Reading a minibinder's interface with a BAG family chaperone regulator

The starting design is a helical minibinder of 69 residues that has no well-defined predicted position on its target, BAG family molecular chaperone regulator 1 from Caenorhabditis elegans. Every structure and every effect on binding described here is computed, not measured.

Target sequence: MKVNVSCSSVQTTIDILEENQGEDESILTLGQLRDRIATDNDVDVETMKLLHRGKFLQGADDVSLSTLNFKENDKIIVMGGKNALVDDAGFKMLMQYEKHNLSNLQKAYDLNLRDVADLERGFLEKPKQVEMGKKLEKKVKYFNEEAERHLETLDGMNIITETTPENQAKRNREKRKTLVNGIQTLLNQNDALLRRLQEYQSVLNGDIPE

Starting binder: MSRRERRRREREERERAFPEAVEVLDRLVRKGGFDRSLRAEIVDEMEEDRGTPEEVGILRALEEFLAEV

In silico complex, binder last:
Amino acid sequence: MKVNVSCSSVQTTIDILEENQGEDESILTLGQLRDRIATDNDVDVETMKLLHRGKFLQGADDVSLSTLNFKENDKIIVMGGKNALVDDAGFKMLMQYEKHNLSNLQKAYDLNLRDVADLERGFLEKPKQVEMGKKLEKKVKYFNEEAERHLETLDGMNIITETTPENQAKRNREKRKTLVNGIQTLLNQNDALLRRLQEYQSVLNGDIPE
Amino acid sequence: MSRRERRRREREERERAFPEAVEVLDRLVRKGGFDRSLRAEIVDEMEEDRGTPEEVGILRALEEFLAEV
Repeated sequence: MKVNVSCSSVQTTIDILEENQGEDESILTLGQLRDRIATDNDVDVETMKLLHRGKFLQGADDVSLSTLNFKENDKIIVMGGKNALVDDAGFKMLMQYEKHNLSNLQKAYDLNLRDVADLERGFLEKPKQVEMGKKLEKKVKYFNEEAERHLETLDGMNIITETTPENQAKRNREKRKTLVNGIQTLLNQNDALLRRLQEYQSVLNGDIPE
Repeated sequence: MSRRERRRREREERERAFPEAVEVLDRLVRKGGFDRSLRAEIVDEMEEDRGTPEEVGILRALEEFLAEV
């Protein structure tokens, strides 16, 4: 039985409910149909939806297609798979920046938080605590400088061009705003961490006037 | 509800399905879950199914998809 699959204006024909067609594997279950369509059209099977006769095809992967009332030359429309957001150059820049640059920023904050907490336990001799406090203050201030540079980089990214559709441009701006808000949250947390460290250093200096 | 009233409501629902579906499609495109070629494909399907229960079915499927995103 032949069905017509439509994805992003590209139409293909596949045979379903036919056993072993030589080199091709049979398509007898909903899972086999999903896998074949996802492979043929380079879409994400996990987010893909298939529209058939006004309904989404629902069910587990082992559901037999013979129970789903297919007819010869029925159309299946692929929805929610590969989308323009992933293919857009501006959106890809933002995704790469998040993955490679901003994940390291979270790790740097977490390390500084841990080191301040360790210092505050007071296990080191007082001269060593003073020395470590000064070193750690520089690291915490450097985090702010690095985070501000990330904000400047995000602000200067060319994420929208003359050819970017309006809906894509809005999505790109929203993604950038989400990244900026994430960095601002870390900056606020790090400002609190700096104040916490400086309060501890004040106690140390009062106890050790040198 | 009488048989006549039920058939009238069903006819009225079918008559409204196409413009309602276009509105839902435009919202899906704005949210970034659809591209313009997918919108065109669904419009073409609804035009083939104009005046049928399948047209209303497509509207219901689109509304379900919109609620998920």

Each mutant is built on the current lead, meaning the best design so far, and compared with it. Changes are always in the binder, and target residues are identified as such.

1. Q: Weaker or stronger: the binder with E41D? A: Stronger, by prediction. Aspartate keeps glutamate's charge at this helix 3 position but is one methylene shorter. The binder now has a defined placement, with D41 hydrogen bonding to target S6 and S9 and to the backbone of S9. The shorter reach probably suits these small polar partners. This mutant becomes the current lead.

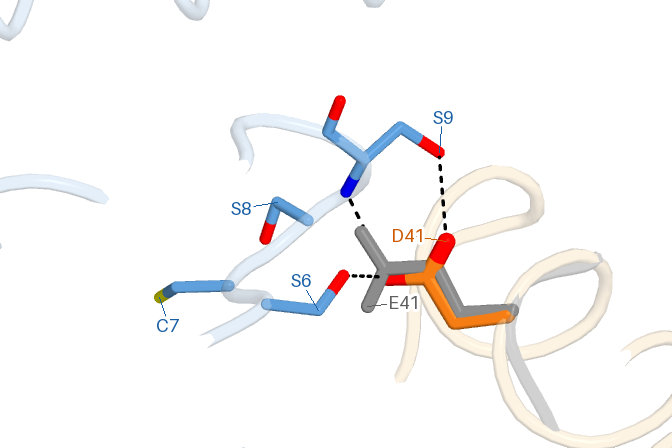
E41D near target S6, S8 and S9, with the old binder overlaid on the new pose: old side chain gray, new one orange, target residues blue. Throughout, dashed lines are the polar contacts of just the one model drawn; the text counts only contacts that most of the models share.

2. Q: Does V29R compromise binding relative to the current lead? A: Yes, it is predicted to. V29, in helix 2, has no consistent contact with the target, yet with arginine there the binder's placement becomes uncertain. No lost contact of the valine explains this, though a long, charged side chain might disturb the binder's own packing. V29 stays.

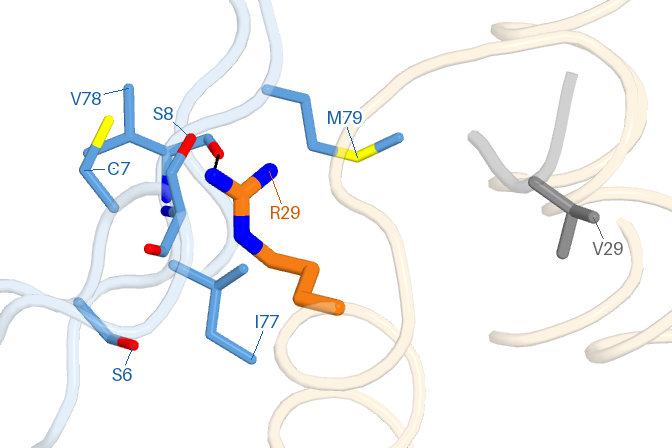
V29R, shown with target S6, S8, I77 and M79.

3. Q: If we introduce G33A+L38T+E45F, should we expect the binder to improve? A: No, expect no meaningful change, although it sits differently. Loop residue 33, previously without a steady partner, forms backbone-to-backbone hydrogen bonds with target S8 and S9. In helix 3, residue 38 leaves target M79 to hydrogen bond with target S6 and rest against I77. Residue 45 trades its salt bridge to target K75 and its contact with I77 for packing against target R53 and G54. Gains and losses appear to cancel, and none of the changes is kept.

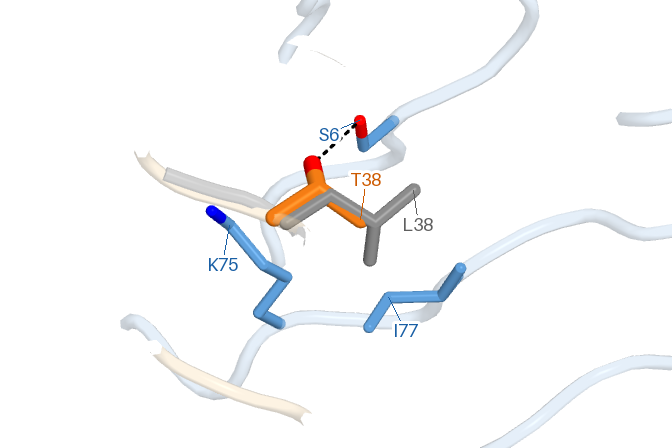
L38T beside target S6, K75 and I77.

4. Q: Does S37F strengthen binding to the target? A: No, predicted binding stays about the same. S37, in helix 3, lies against target S8 and hydrogen bonds through its backbone to target S9. Phenylalanine could in principle keep a backbone bond, but this mutant's placement is too uncertain for contacts to explain the tie. The current lead keeps serine.

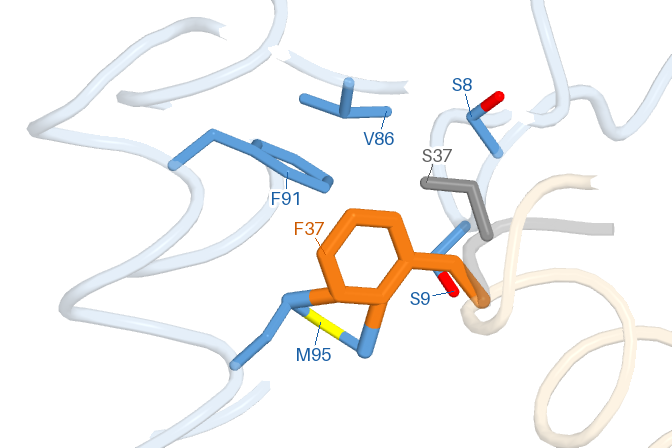
S37F with target S8, S9, V86, F91 and M95.

5. Q: In what direction, if any, does F65Y move binding? A: Upward, as computed. F65, in helix 4, rests against target K49, F56 and M79. Tyrosine preserves these contacts and also reaches target G80. Its hydroxyl plausibly extends the ring's fit toward that loop, though no hydrogen bond from it is seen. Elsewhere, S37 gains a hydrogen bond to target K175. The current lead now carries E41D+F65Y.

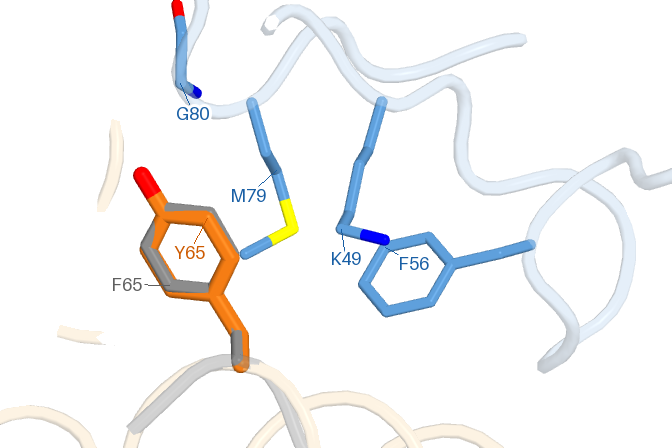
F65Y among target K49, F56, M79 and G80.

6. Q: Does S37I undermine what the current lead already does well? A: Yes, predicted binding falls sharply. Serine touches target S8 and hydrogen bonds to target S9 and K175, whereas the isoleucine mutant has no dependable placement. Isoleucine branches right beside the backbone, which may crowd the close approach to the target's serine loop. The change is dropped.

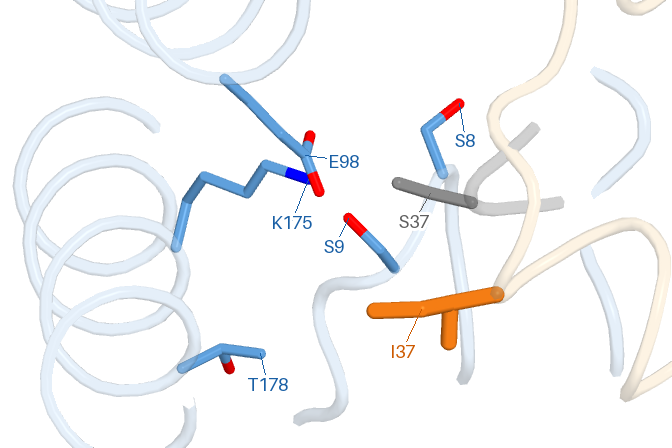
S37I with target S8, S9, E98 and K175.

7. Q: Weaker or stronger: the binder with S37E+V56R+Y65F? A: Weaker in the prediction, and with no clear placement. The changes replace the serine that meets target S8, S9 and K175, put a charge at a helix 4 position with no steady target contact, and remove the hydroxyl of the tyrosine that reaches target G80. Undoing the helpful F65Y probably contributes, but the effects cannot be separated. The current lead stands.

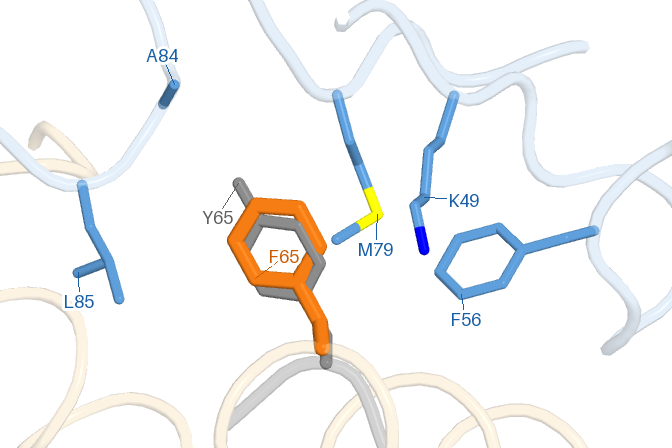
Y65F with target K49, F56, M79, A84 and L85.

8. Q: Does S37F compromise binding now that the current lead has Y65? A: No, it is predicted to match it. Phenylalanine gives up serine's hydrogen bond to target K175, keeps the contacts with target S8 and S9, and reaches the target's nonpolar V86 and M95. D35 also meets target V86 and D41 bonds to the backbone of target S8, while I42 leaves target I77. The exchange seems even, and it is not adopted.

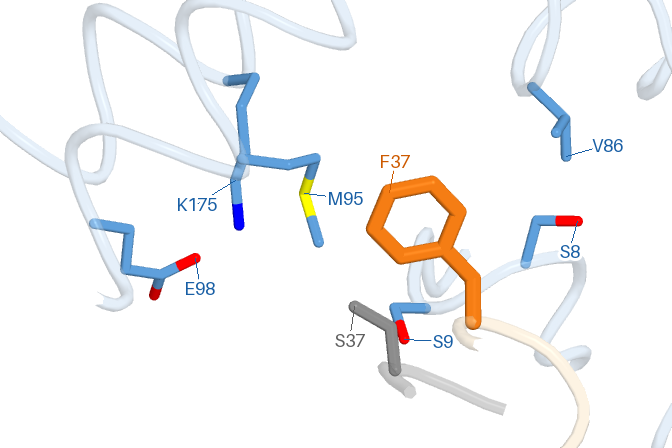
S37F beside target S8, S9, V86, M95 and K175.

9. Q: If we introduce L38T alone, should we expect an improvement? A: No, expect much the same binding. Leucine lies against target M79, while the smaller threonine only grazes target S8 and V78. Hydrogen bonds from S37 to target K175 and from D41 to target S6 disappear, and R36 nears the like-charged target K99. New packing of D35 against target V86 and S37 against target S9 may compensate. L38 remains.

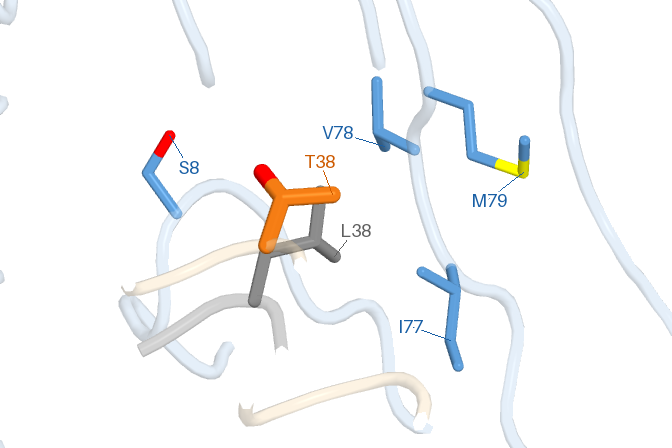
L38T with target S8, I77, V78 and M79.

10. Q: Does A61I strengthen binding to the target? A: No, modelled binding gets much weaker. The methyl group of A61, in helix 4, sits against the ring of target F56. With isoleucine, the binder cannot be placed reliably. A likely reading is that the helix lies too close to the target here to accept a bulkier side chain. Alanine is retained.

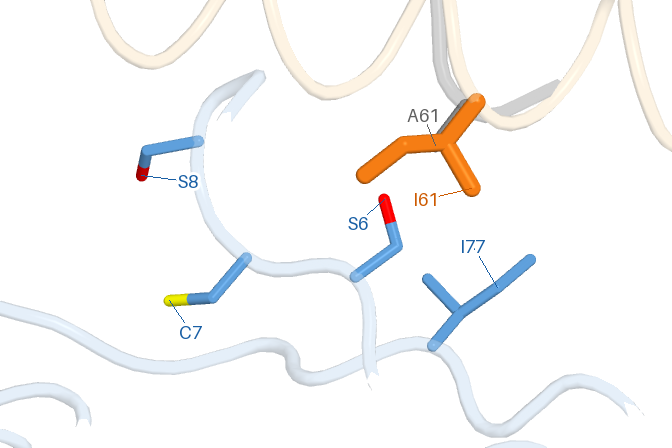
A61I, shown with target S6, C7, S8 and I77.

11. Q: In what direction, if any, does S37E+D41E+E54G move binding? A: Steeply downward in the prediction, leaving the placement unresolved. S37 and D41 engage the target's serine patch, and E54, in helix 4, forms a salt bridge with target R53. The mutant lengthens both side chains at the patch, reversing the favorable E41D, and swaps the bridging acid for glycine, which tends to loosen helices. Any of these could contribute, and none is carried forward.

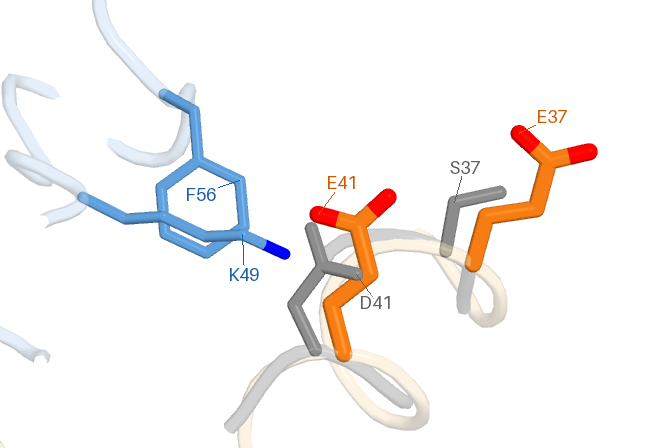
D41E and S37E, shown with target K49 and F56.

12. Q: Does S37F+D41N+D49Y undermine what the current lead already does well? A: No, it builds on it, with a large predicted gain and a shifted pose. F37 lies against target S8 and S9 without serine's hydrogen bonds. N41 keeps the bond to target S6 and exchanges those to target S9 for one to the backbone of S8; its neutral amide, able to donate as well as accept, may suit this uncharged patch. Farther along helix 3, Y49 leans on target R53, where aspartate had no steady contact, and E54 loses its salt bridge to that arginine. S37F alone gives a tie, which suggests the gain needs one or both of the other changes. All three enter the current lead.

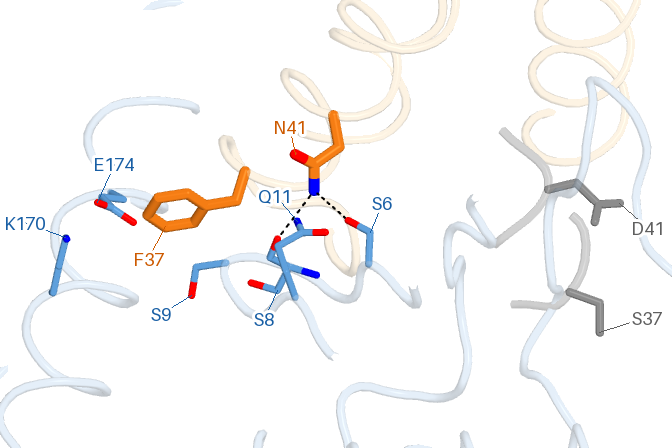
D41N and S37F with target S6, S8, S9 and Q11.

13. Q: Weaker or stronger: this current lead with L38T? A: Neither, by prediction. Threonine again gives up target M79 and only brushes target S8 and V78. I42 picks up target M79, perhaps covering for the leucine. N41 trades its hydrogen bond to target S6 for packing against target S6 and I77, and Y65 loses target F56. Leucine stays.

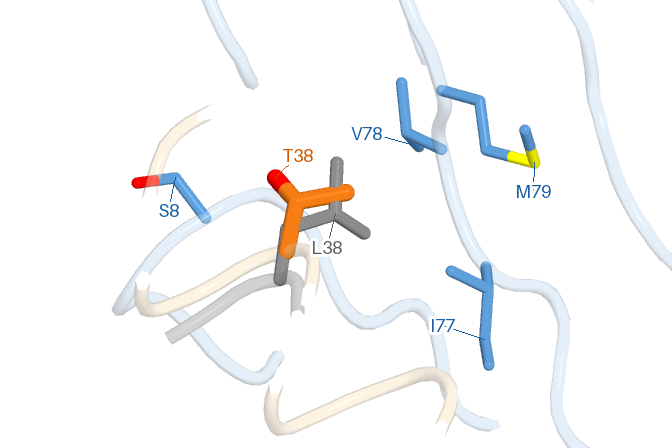
L38T beside target S8, I77, V78 and M79.

14. Q: Does F37E compromise binding relative to the current lead? A: No, the two are computed to be about level. Glutamate lies against target S8 and S9 as phenylalanine does, so the ring appears dispensable. D35 gains a salt bridge to target K82, while F34, I58 and Y65 lose their contacts with target M79, L51 and F56, respectively. F37 is kept.

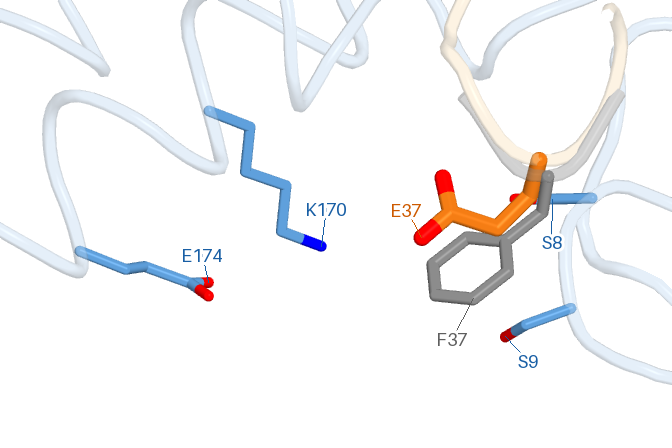
F37E with target S8, S9, K170 and E174.

15. Q: If we introduce E45A, should we expect the binder to improve? A: No, expect little difference. Alanine loses glutamate's salt bridge to target K75 and most of its contact with target I77. However, E48 takes over the bridge and E54 pairs with target R53, so other acids seem able to stand in. The tie holds even though F34, N41 and Y49 lose their respective interactions with target M79, S6 and R53. E45 remains.

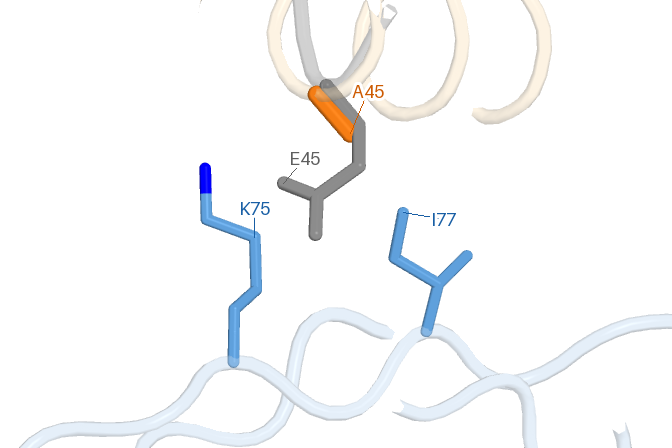
E45A beside target K75 and I77.

16. Q: Does G32Y+R36E+I58N strengthen binding to the target? A: No, predicted binding is far weaker, and no settled placement emerges. Neither loop residue G32 nor R36 in helix 3 has a steady target partner, but I58, in helix 4, makes a hydrophobic contact with target L51. Polar asparagine is a plausible poor match there. Losing a flexible glycine or reversing a charge could also disturb the binder, so the cause remains open. The set is discarded.

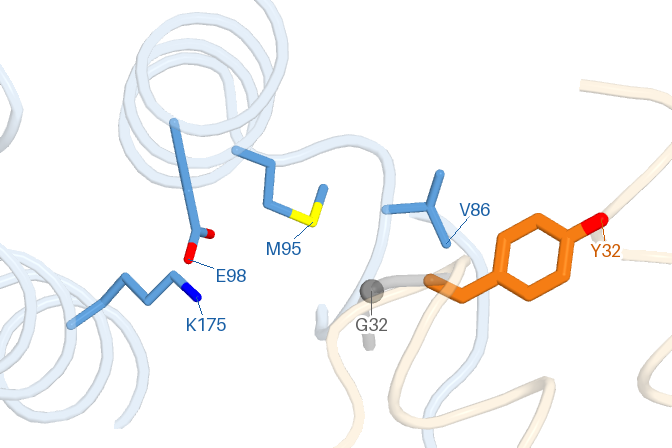
G32Y with target V86, M95, E98 and K175.

17. Q: In what direction, if any, does Y49W move binding? A: In neither; predicted binding stays put. Tryptophan rests against target R53 as tyrosine does, suggesting that either flat ring suits the arginine. E48 gains a salt bridge to target K75 and N41 meets target I77, while N41's hydrogen bond to target S6 and F34's contact with target M79 are lost. Tyrosine stays.

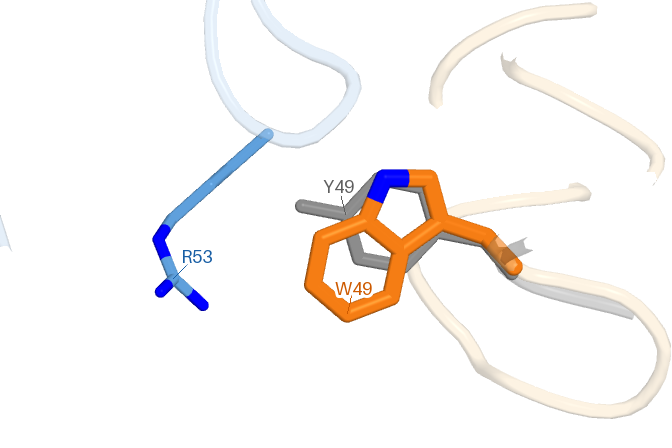
Y49W next to target R53.

18. Q: Does G33T undermine what the current lead already does well? A: No, it is expected to keep pace. Glycine and threonine alike only skim target N83, so this loop position seems peripheral. Elsewhere, E45's salt bridge to target K75 becomes a simple packing contact, and N41 loses its hydrogen bond to target S6. Glycine is retained.

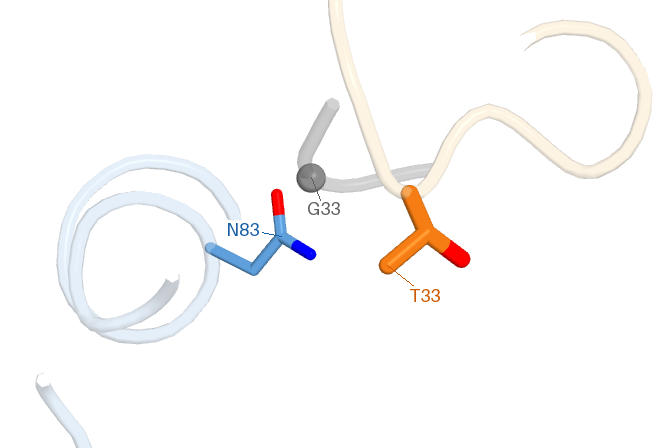
G33T next to target N83.

19. Q: Weaker or stronger: the binder with A61F? A: Weaker, as modelled. Phenylalanine touches target K49 and M79 as well as F56, but the binder shifts. Y65 loses target K49, E54 loses target R53, and N41 loses its hydrogen bond to target S6. New contacts from N41 to target I77 and from E45 to target L51 and the R53 backbone apparently do not make up for this. As with isoleucine, extra bulk seems to unseat helix 4, and A61 stays.

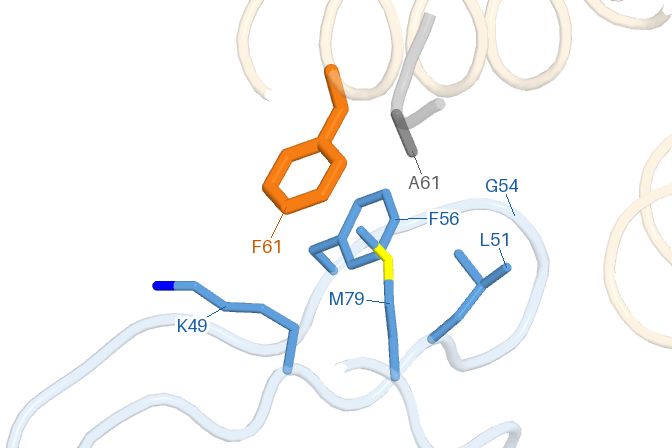
A61F among target K49, L51, F56 and M79.

The best design overall is mutant 12, which differs from the start by S37F+E41N+D49Y+F65Y. Its predicted binding is far better than the start's, and its interface is modelled with moderate confidence.

Final binder: MSRRERRRREREERERAFPEAVEVLDRLVRKGGFDRFLRANIVDEMEEYRGTPEEVGILRALEEYLAEV

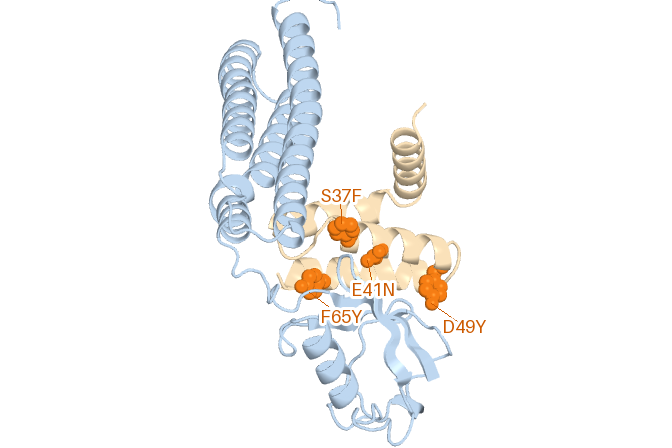
The whole final complex, with the target pale blue, the binder pale orange and the side chains that differ from the start as orange spheres.

The predictions favor a binder that lays helices 3 and 4 across the target's strands and neighboring loops. The center is hydrophobic: F34 and L38 meet target M79, I42 meets target I77, I58 meets target L51, and A61 meets target F56. Position 61 does best with small alanine, and position 65 with tyrosine rather than phenylalanine, lying against target K49, F56 and M79. At the target's serine patch, a short hydrogen-bonding side chain is favored at 41: aspartate outranks glutamate, and asparagine belongs to the best combination. That combination also sets an aromatic residue at 49 against target R53, with tyrosine and tryptophan serving about equally.

Around this center, E45 and E68 pair with target K75 and K49, although E45 can give way to alanine. Position 37 accepts serine, phenylalanine or, in the best design, glutamate, and positions 33 and 38 accept threonine. The predictions argue against bulk at 61, isoleucine at 37 and arginine at 29. They also caution against asparagine at 58 and glycine at 54, with less certainty because each appears only alongside other changes.